Varying an antibody against Nocardia PqqD

An arginine sits on a strand of the target with antibody loops gathered around it. Aromatic rings from the heavy and light chains lean against it, and a glutamate pairs with its charge. The target is coenzyme PQQ synthesis protein D (PqqD) from Nocardia, and the binder is an antibody Fv. All structures and binding outcomes here come from computation, not experiment.

Target sequence: MSALTENLTAVVALRPHAVARVTNAGLTMLFDRAKGVMYELNESASTVVGLLAQEPRSLQDIIDALYSEFDGPQEEIAADIQAFIDEFATAGLLTVDAP

Starting antibody: VH: EVQLVQSGAEVKKPGESLKISCKGSGYDFARYAIGWVRQMPGKGLEWMGYIWPVDSKTRYSEKFKVQVTISADKSISTAYLQWSSLKASDTAMYYCARIVIGYEDSKPKTVWGQGTLVTVSS VL: DIVMTQTPLSLSVTPGQPASISCRSSQSLLFVEDYNFLHWYLQKPGQSPQLLIYEASNRASGVPDRFSGSGSGTDFTLKISRVEAEDVGVYYCMQDLQELKTFGQGTKVEIK

In silico complex, binder last:
């Protein structure tokens, strides 16, 4: 199992240099002001960023929100969330901290 | 209520060191960047640089890169602007600011400190 | 660095008359669709700067509707439809497309 599933109380936050806007198509564009890089987010990543734009969230809260919103195997949903958070924390767009 | 409160006015001589402070309250200090802005007497506003308190990453305008040090202590919700050797040309008003334009909420979350006047004269 | 150029640098306006301030950036500030990384601030005498317009055209909370912003890309305008005594101060455009923000030179608005 990954380190992410071992620390469900970890707090995830969007970094201030990351800018997000919902487009007319309903998906989120994320812009990294530090690197000048733009990302088009899929539906699940858009939901995660939408939650984080409001306030920092525990990993458990993020997972629970996506379980309630999306159909499909929970293991697959959790894996998608984990991959997104890992990728964007590595890119410097998210922080993941102990409570 | 979100607030930034700066340390008081300073009168210094050239060559002296100085560290001024900006304390945030009413929000999660570590989550938001704090920037510093210089305003020389009768002049416009100049962004000096920023710190992200969560990881202490800093970014400086090229003009200020070697002239000042920006730091933060997130355990006491405070950012700092520091000179190792002041010059008369450092005489200015210095503001700290937290500027965030919301993601899906059109309400901007901008806050400025009250300013710290630094006077450097022989 | 992105250079922000304001014109005019000074305005003397009869109360009740309109005012218009132009801001030009050295590169496009457009993010996506109609989102621009361009904001307007007012610094009244003796005060800290205050946000007036964000993302080119949106009034900040509590800002009267006589203030309006327009433009996209590299050219932006702030208009005051009827200048009042409380509008005196220096107006700045600011970009935050990059991590390092920059201000325009400022436009001093006076009543005369």
């Amino acid at each position: 199992m990954s380190a992410l599933t071992e620390n469900l109380t970890a707090v995830v936050a969007l970094r201030p240099h990351a800018v997000a806007r919902v487009t007319n198509a309903g998906l989120t564009m994320l812009f990294d002001r530090a690197k000048g890089v733009m990302y088009e987010l899929n539906e699940s990543a858009s939901t995660v960023v939408g939650l984080l734009a409001q306030e920092p969230r525990s990993l458990q809260d993020i997972i629970d929100a996506l379980y309630s919103e999306f159909d499909g195997p929970q293991e697959e949903i959790a894996a998608d969330i984990q991959a997104f958070i890992d990728e964007f924390a590595t890119a410097g767009l998210l922080t993941v901290d102990a409570p | 209520e979100v607030q930034l409160v700066q340390s008081g006015a300073e009168v210094k001589k050239p060559g002296e060191s100085l560290k001024i402070s900006c304390k945030g309250s009413g929000y999660d200090f570590a989550r938001y960047a704090i920037g510093w802005v210089r305003q020389m007497p009768g002049k416009g506003l100049e962004w000096m640089g920023y710190i992200w308190p969560v990881d202490s990453k800093t970014r400086y305008s090229e003009k200020f890169k070697v002239q000042v040090t920006i730091s933060a202590d997130k355990s006491i919700s405070t950012a700092y602007l520091q000179w190792s050797s002041l010059k008369a040309s450092d005489t200015a008003m210095y503001y700290c600011a937290r500027i965030v334009i919301g993601y899906e909420d059109s309400k901007p979350k901008t806050v400025w400190g009250q300013g710290t006047l630094v006077t450097v004269s022989s | 660095d992105i250079v922000m150029t304001q014109t005019p640098l000074s305005l003397s306006v009869t109360p009740g008359q309109p005012a218009s301030i132009s801001c030009r950036s050295s590169q496009s500030l457009l993010f996506v669709e109609d989102y621009n990384f361009l904001h307007w601030y007012l610094q009244k005498p003796g005060q800290s700067p205050q946000l007036l317009i964000y993302e080119a055209s949106n009034r900040a909370s509590g800002v009267p509707d006589r203030f309006s912003g327009s433009g996209s890309g590299t050219d932006f305008t702030l208009k005051i439809s009827r200048v009042e005594a409380e509008d005196v101060g220096v107006y700045y455009c600011m970009q935050d497309l990059q991590e390092l923000k920059t201000f325009g030179q400022g436009t001093k608005v006076e009543i005369k």

Numbering runs sequentially along each chain, without a standard antibody scheme. Antibody residues are marked heavy or light. Each variant is built on, and compared with, the best design so far, called the template.

The first variant changes light Lys101 to Tyr in CDR-L3, where the lysine has no lasting contact with the target. The substitution is predicted to be harmful. The complex cannot be placed with confidence, so there are no reliable contacts to explain why.

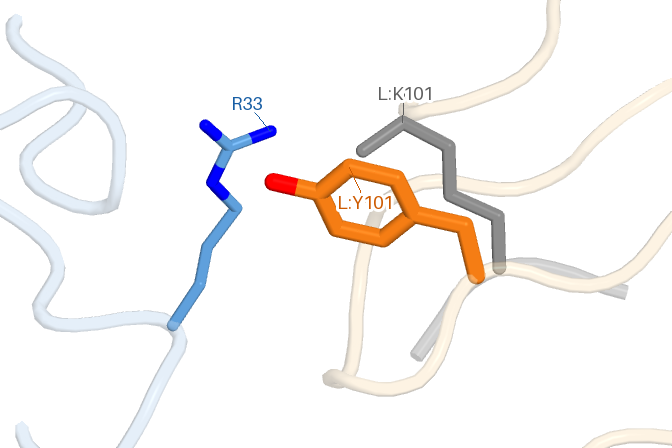
Light Lys101 to Tyr near target Arg33, with the old side chain gray, the new one orange and target residues blue. Throughout, dashed lines are the polar contacts of just the one model drawn; the description keeps to bonds found in a majority of the models.

In the same loop, light Glu99, which rests on target Ala34, goes to Ile. The modelled interaction gets weaker. This pose is also uncertain, so the idea that the negative charge matters is only a guess.

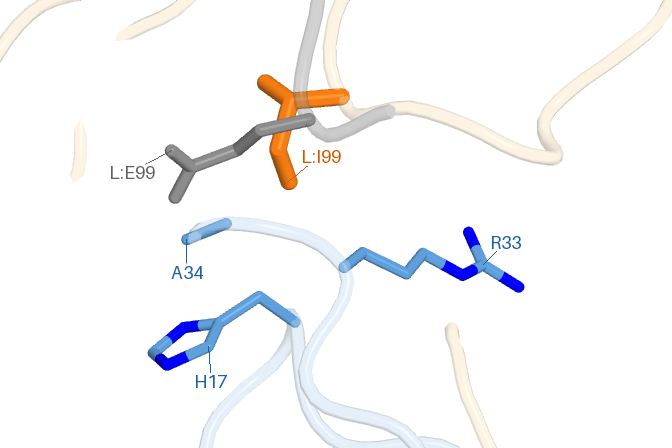
Light Glu99 to Ile, with target His17, Arg33 and Ala34.

The next variant combines heavy Ala33 to Trp in CDR-H1 with heavy Val54 to Thr in CDR-H2. The old residues only graze target Pro16 and Asp97, respectively. The pair is predicted to be harmless, without a gain, and the template stays. Tryptophan settles against Pro16 while threonine remains marginal, so added contact need not bring a benefit.

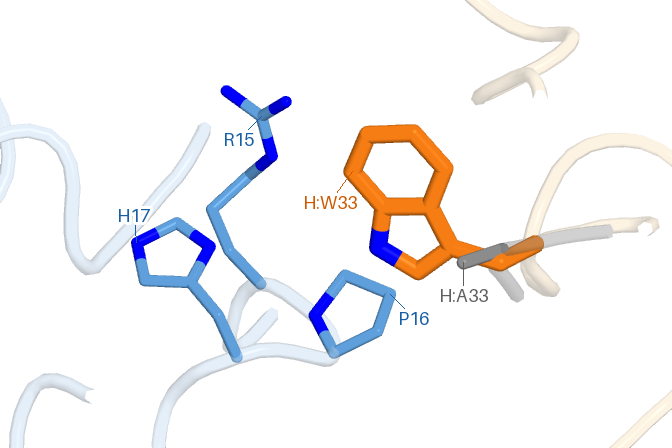
Heavy Ala33 to Trp, with target Arg15, Pro16 and His17.

Another pair changes heavy Glu104 to Ser in CDR-H3 and light Glu55 to Asp in CDR-L2. The heavy glutamate lies against target Val22, and the light one forms a salt bridge with target Arg21, the arginine among the rings. This variant is predicted to bind more tightly and becomes the template.

Serine adds a hydrogen bond to the Val22 backbone, while aspartate keeps the bridge. Elsewhere, heavy Arg31 reaches target Ala13, heavy Tyr32 meets target Pro56, and heavy Lys109 bonds to the backbone of target Gln54. Shorter side chains may let the antibody sit closer, but neither substitution can be credited alone.

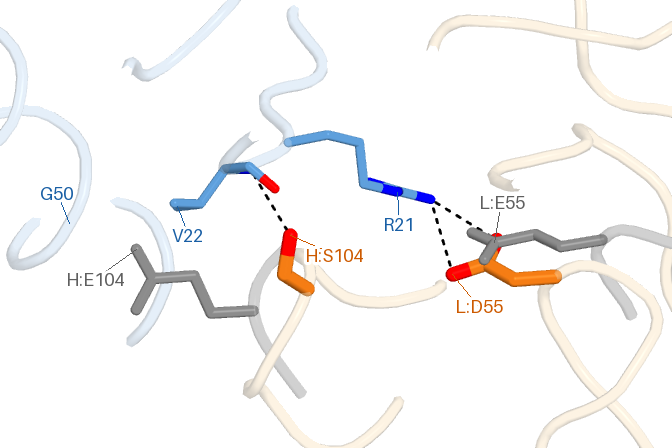
Heavy Glu104 to Ser and light Glu55 to Asp, with target Arg21, Val22 and Gly50.

Heavy Tyr32 to Arg replaces the CDR-H1 ring now resting on target Pro56. The change is computed to be favorable and is carried forward. Arginine trades that packing for a hydrogen bond to the backbone of target Gln54. A long, flexible donor probably suits a carbonyl at the end of a helix.

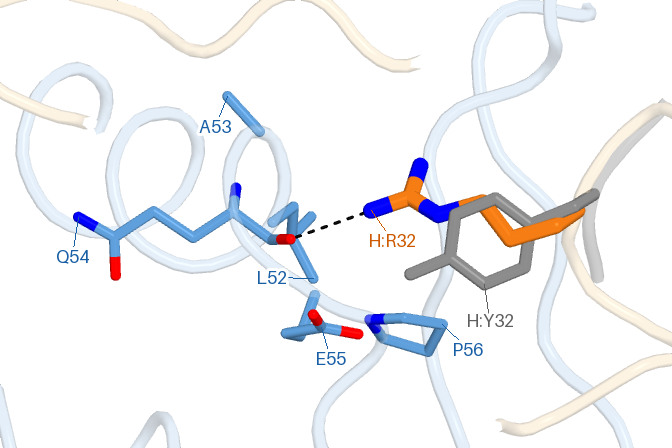
Heavy Tyr32 to Arg, with target Ala53, Gln54, Glu55 and Pro56.

In CDR-H3, heavy Gly102 to Asp adds a side chain where glycine just brushes target Arg21. Predicted binding is about the same, so glycine stays. The aspartate only skims target Arg21, Ala53 and Gln54 and forms no salt bridge, although the backbone of heavy Ile101 gains a hydrogen bond to that arginine.

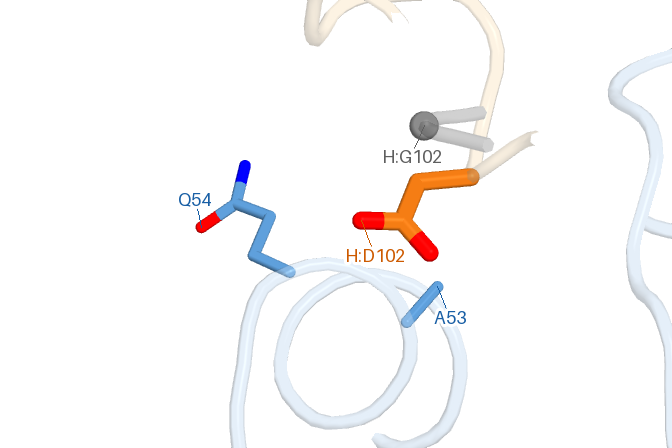
Heavy Gly102 to Asp, with target Ala53 and Gln54.

Heavy Val54, which in this template lies against target Asp97, next becomes His. The modelled interaction holds level, and valine is retained. Histidine adds a hydrogen bond to Asp97, but heavy Arg31 and Trp52 both lose touch with target Ala13, which may cancel the benefit.

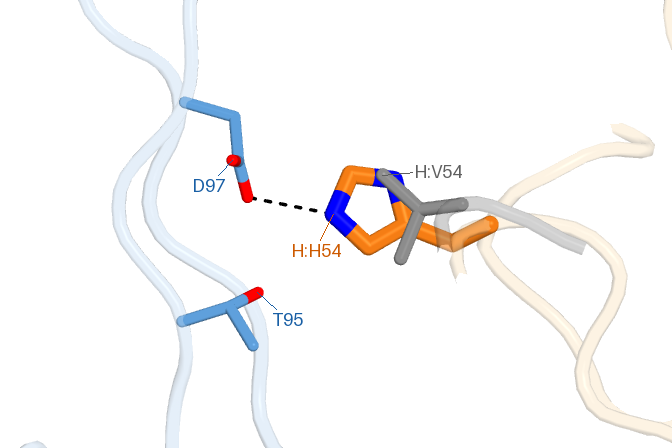
Heavy Val54 to His, with target Thr95 and Asp97.

Heavy Gly102 to Ile and heavy Tyr103 to Glu come together. The glycine hardly reaches target Arg21, whereas the tyrosine lies across target Ala20, Val22, Gly50 and Ala53. The pair is computed to be neutral and is not kept. Isoleucine meets target Gln54, and glutamate lies along target Arg21 and Val22. One change could be compensating for the other, so the ring is not necessarily dispensable.

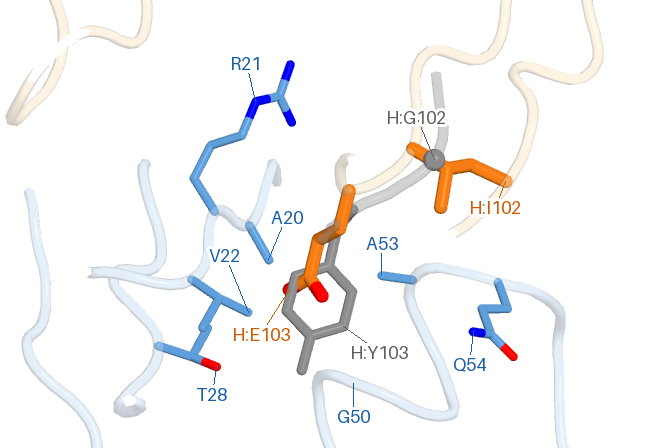
Heavy Gly102 to Ile and Tyr103 to Glu, with target Ala20, Arg21, Val22, Gly50, Ala53 and Gln54.

Heavy Ile101 to Asp alters another CDR-H3 residue in glancing contact with target Arg21. It is predicted to improve binding and joins the template. The aspartate forms a salt bridge with target Arg33. An acid probably suits this basic patch better than a hydrocarbon does, provided it can reach a partner, as the aspartate at heavy position 102 does not.

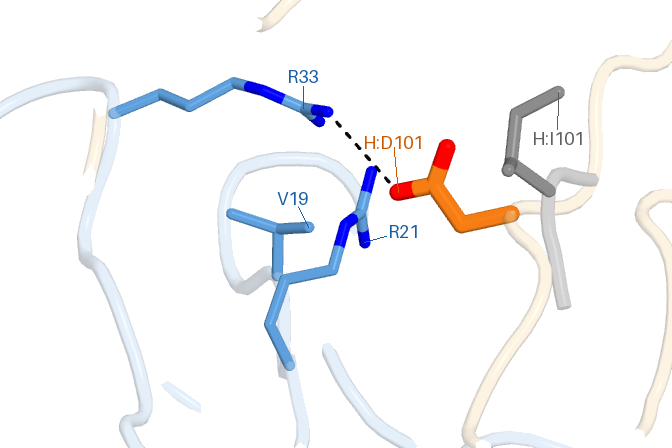
Heavy Ile101 to Asp, with target Val19, Arg21 and Arg33.

Next door, heavy Val100 to Leu enlarges a residue that scarcely meets target Ala53. The variant is predicted to bind more weakly. Leucine finds no stable contact, heavy Asp101 loses its bridge to target Arg33, and heavy Tyr103 loses its packing and hydrogen bond with target Thr28. Heavy Asp105 now touches target Val22, suggesting that the extra bulk shifts the loop.

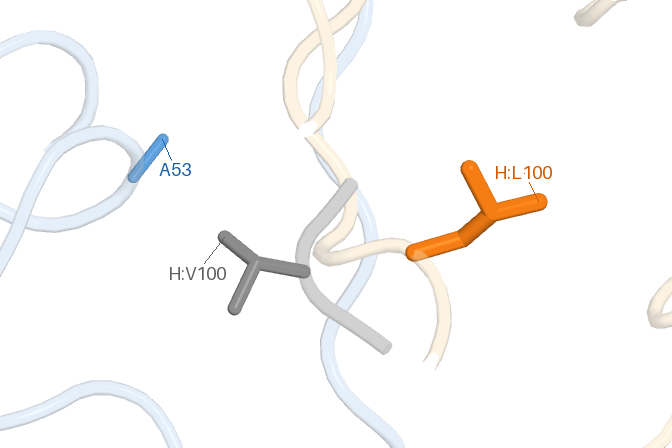
Heavy Val100 to Leu, with target Ala53.

In CDR-H2, heavy Trp52 to Tyr swaps the ring that covers target Ala13, Leu14, Arg15 and Pro16. The modelled interaction gets stronger, making this the template. Tyrosine still rests on Arg15 and Pro16, adds target Thr95, and hydrogen bonds to both Thr95 and the Leu14 backbone. Heavy Asp101 also gains contact with target Val19. The likely advantage is a ring that packs while its hydroxyl satisfies nearby polar groups.

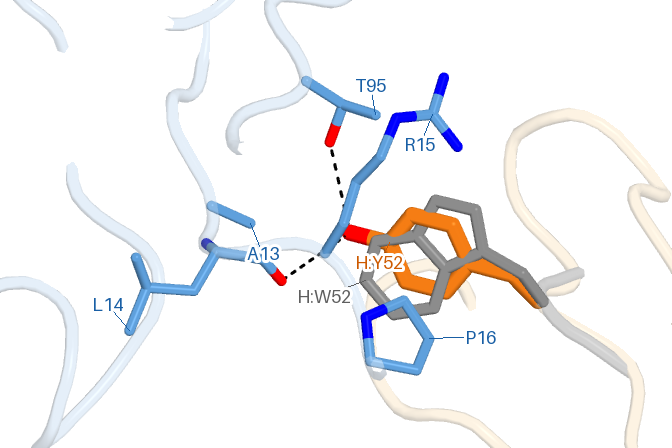
Heavy Trp52 to Tyr, with target Ala13, Leu14, Arg15, Pro16 and Thr95.

Heavy Tyr52 to Thr then puts a smaller hydroxyl-bearing residue against that same patch. This is computed to be unfavorable, and tyrosine stays. Threonine only grazes target Arg15 and Pro16, and both hydrogen bonds disappear. Heavy Val54 picks up target Thr95, while heavy Asp101 loses a bridge it makes to target Arg21 in the template. The hydroxyl apparently needs the ring's reach.

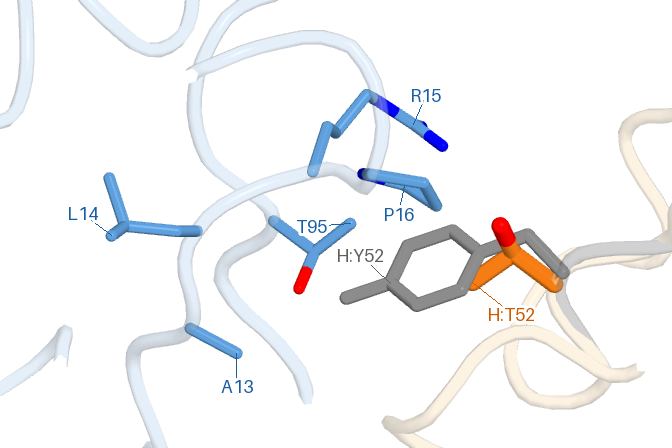
Heavy Tyr52 to Thr, with target Ala13, Leu14, Arg15, Pro16 and Thr95.

Light Glu33 to Asp shortens a CDR-L1 residue that touches target Thr23 and Asn24 and bonds to the Asn24 backbone. Predicted binding hardly moves, and the template stands. Aspartate makes the same contacts, so either length seems to fit.

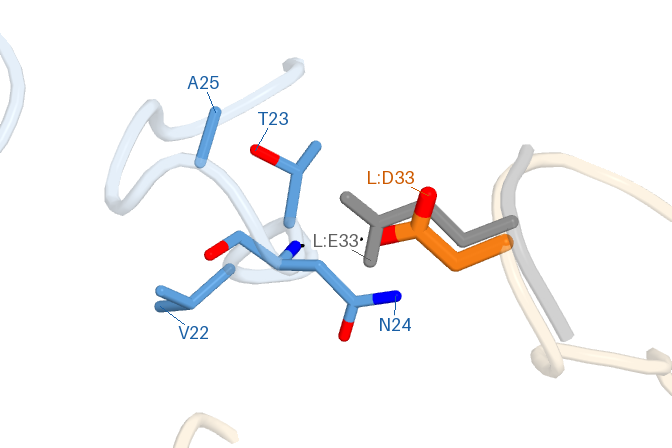
Light Glu33 to Asp, with target Val22, Thr23, Asn24 and Ala25.

Nearby, light Tyr35 to Trp replaces a ring that lies on target Arg21 and Val22 and bonds to the Val22 backbone. The substitution is predicted to be harmless but is not adopted. Tryptophan spreads onto target Thr23 and Met29 and gives up the hydrogen bond. Heavy Asp101 loses its bridge to target Arg21, and light Asp96 its packing against target Arg33. Gains and losses plausibly balance.

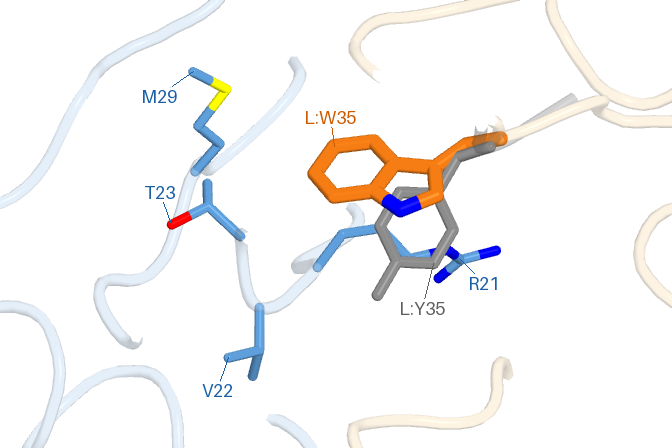
Light Tyr35 to Trp, with target Arg21, Val22, Thr23 and Met29.

Light Glu99 to Arg reverses the charge of a residue that now touches target His17, Arg33 and Ala34. The modelled interaction gets much weaker. The new arginine keeps only Ala34, and light Asp96 stops packing against target Arg33. Repulsion from that target arginine is a likely cause. Together with the isoleucine variant, this suggests a preference for an acid here.

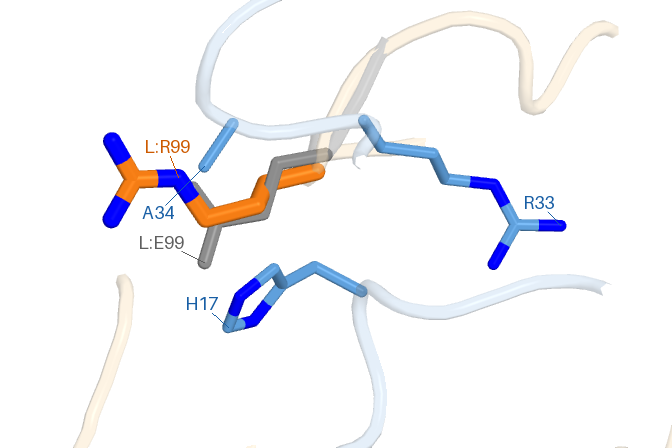
Light Glu99 to Arg, with target His17, Arg33 and Ala34.

Light Asp55 to Trp exchanges a salt bridge partner of target Arg21 for a large ring. It is predicted to impair binding. Tryptophan lies against target Val19 and Arg21, and light Phe37 reaches target Arg33. However, heavy Asp101 loses its own Arg21 bridge and its Val19 contact, and heavy Tyr103 loses its bond to target Thr28. Packing seems a poor substitute for charge pairing here.

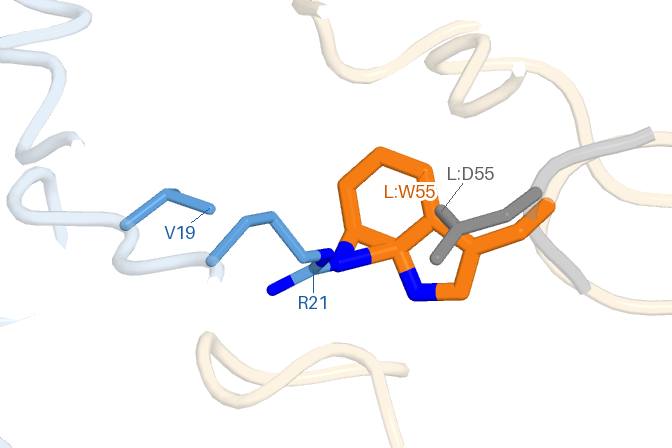
Light Asp55 to Trp, with target Val19 and Arg21.

In CDR-L3, light Asp96 to Trp changes a residue that holds target Arg33 through packing, a salt bridge and a hydrogen bond from its own backbone. The variant is predicted to bind more weakly. Tryptophan keeps the backbone bond and touches target Val19 and Arg33, and the light Gln98 backbone also bonds to Arg33. The missing salt bridge probably outweighs this, along with the same losses at heavy Asp101 and Tyr103 as in the previous variant.

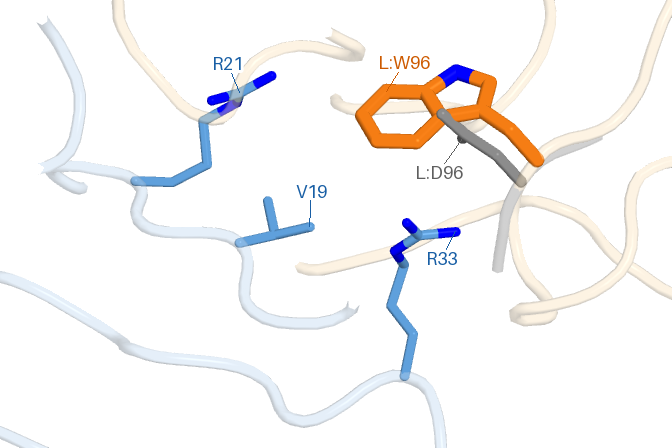
Light Asp96 to Trp, with target Val19, Arg21 and Arg33.

The best design overall carries heavy Tyr32 to Arg, Trp52 to Tyr, Ile101 to Asp and Glu104 to Ser, plus light Glu55 to Asp. It is predicted to bind far more tightly than the start, with a confidently modelled interface.

Its sequence: VH: EVQLVQSGAEVKKPGESLKISCKGSGYDFARRAIGWVRQMPGKGLEWMGYIYPVDSKTRYSEKFKVQVTISADKSISTAYLQWSSLKASDTAMYYCARIVDGYSDSKPKTVWGQGTLVTVSS VL: DIVMTQTPLSLSVTPGQPASISCRSSQSLLFVEDYNFLHWYLQKPGQSPQLLIYDASNRASGVPDRFSGSGSGTDFTLKISRVEAEDVGVYYCMQDLQELKTFGQGTKVEIK

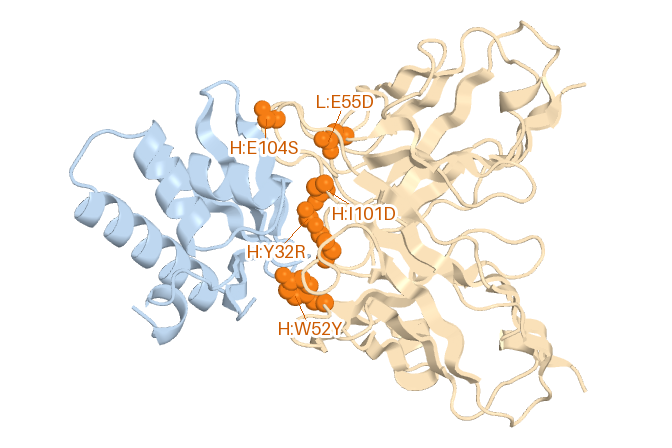
The final complex, with the target pale blue, the antibody pale orange and side chains that differ from the start as orange spheres.

Against this target, the predictions favor acids around target Arg21 and Arg33. Light Asp55 pairs with the former, light Asp96 with the latter and heavy Asp101 with both, while light Glu99 lies beside Arg33. They also favor hydrogen bonds to exposed target backbone: heavy Tyr52 to target Leu14, heavy Arg32 to target Gln54, and possibly heavy Ser104 to target Val22, though that substitution comes only in a pair and its contact does not persist in the final model.

Aromatic residues supply much of the packing. Heavy Tyr103 lies between a target strand and helix, and light position 35 accepts Tyr or Trp. Light Phe31 and Phe37, never varied, together cover target Val19, Met29, Phe31 and Met38.

The predictions disfavor a positive or hydrophobic residue at light position 99, bulky rings in place of light Asp55 or Asp96, and a short side chain at heavy position 52. They also favor keeping heavy Val100 and light Lys101, where the substitutions tried are computed to be unfavorable even though the original residues have little or no contact with the target.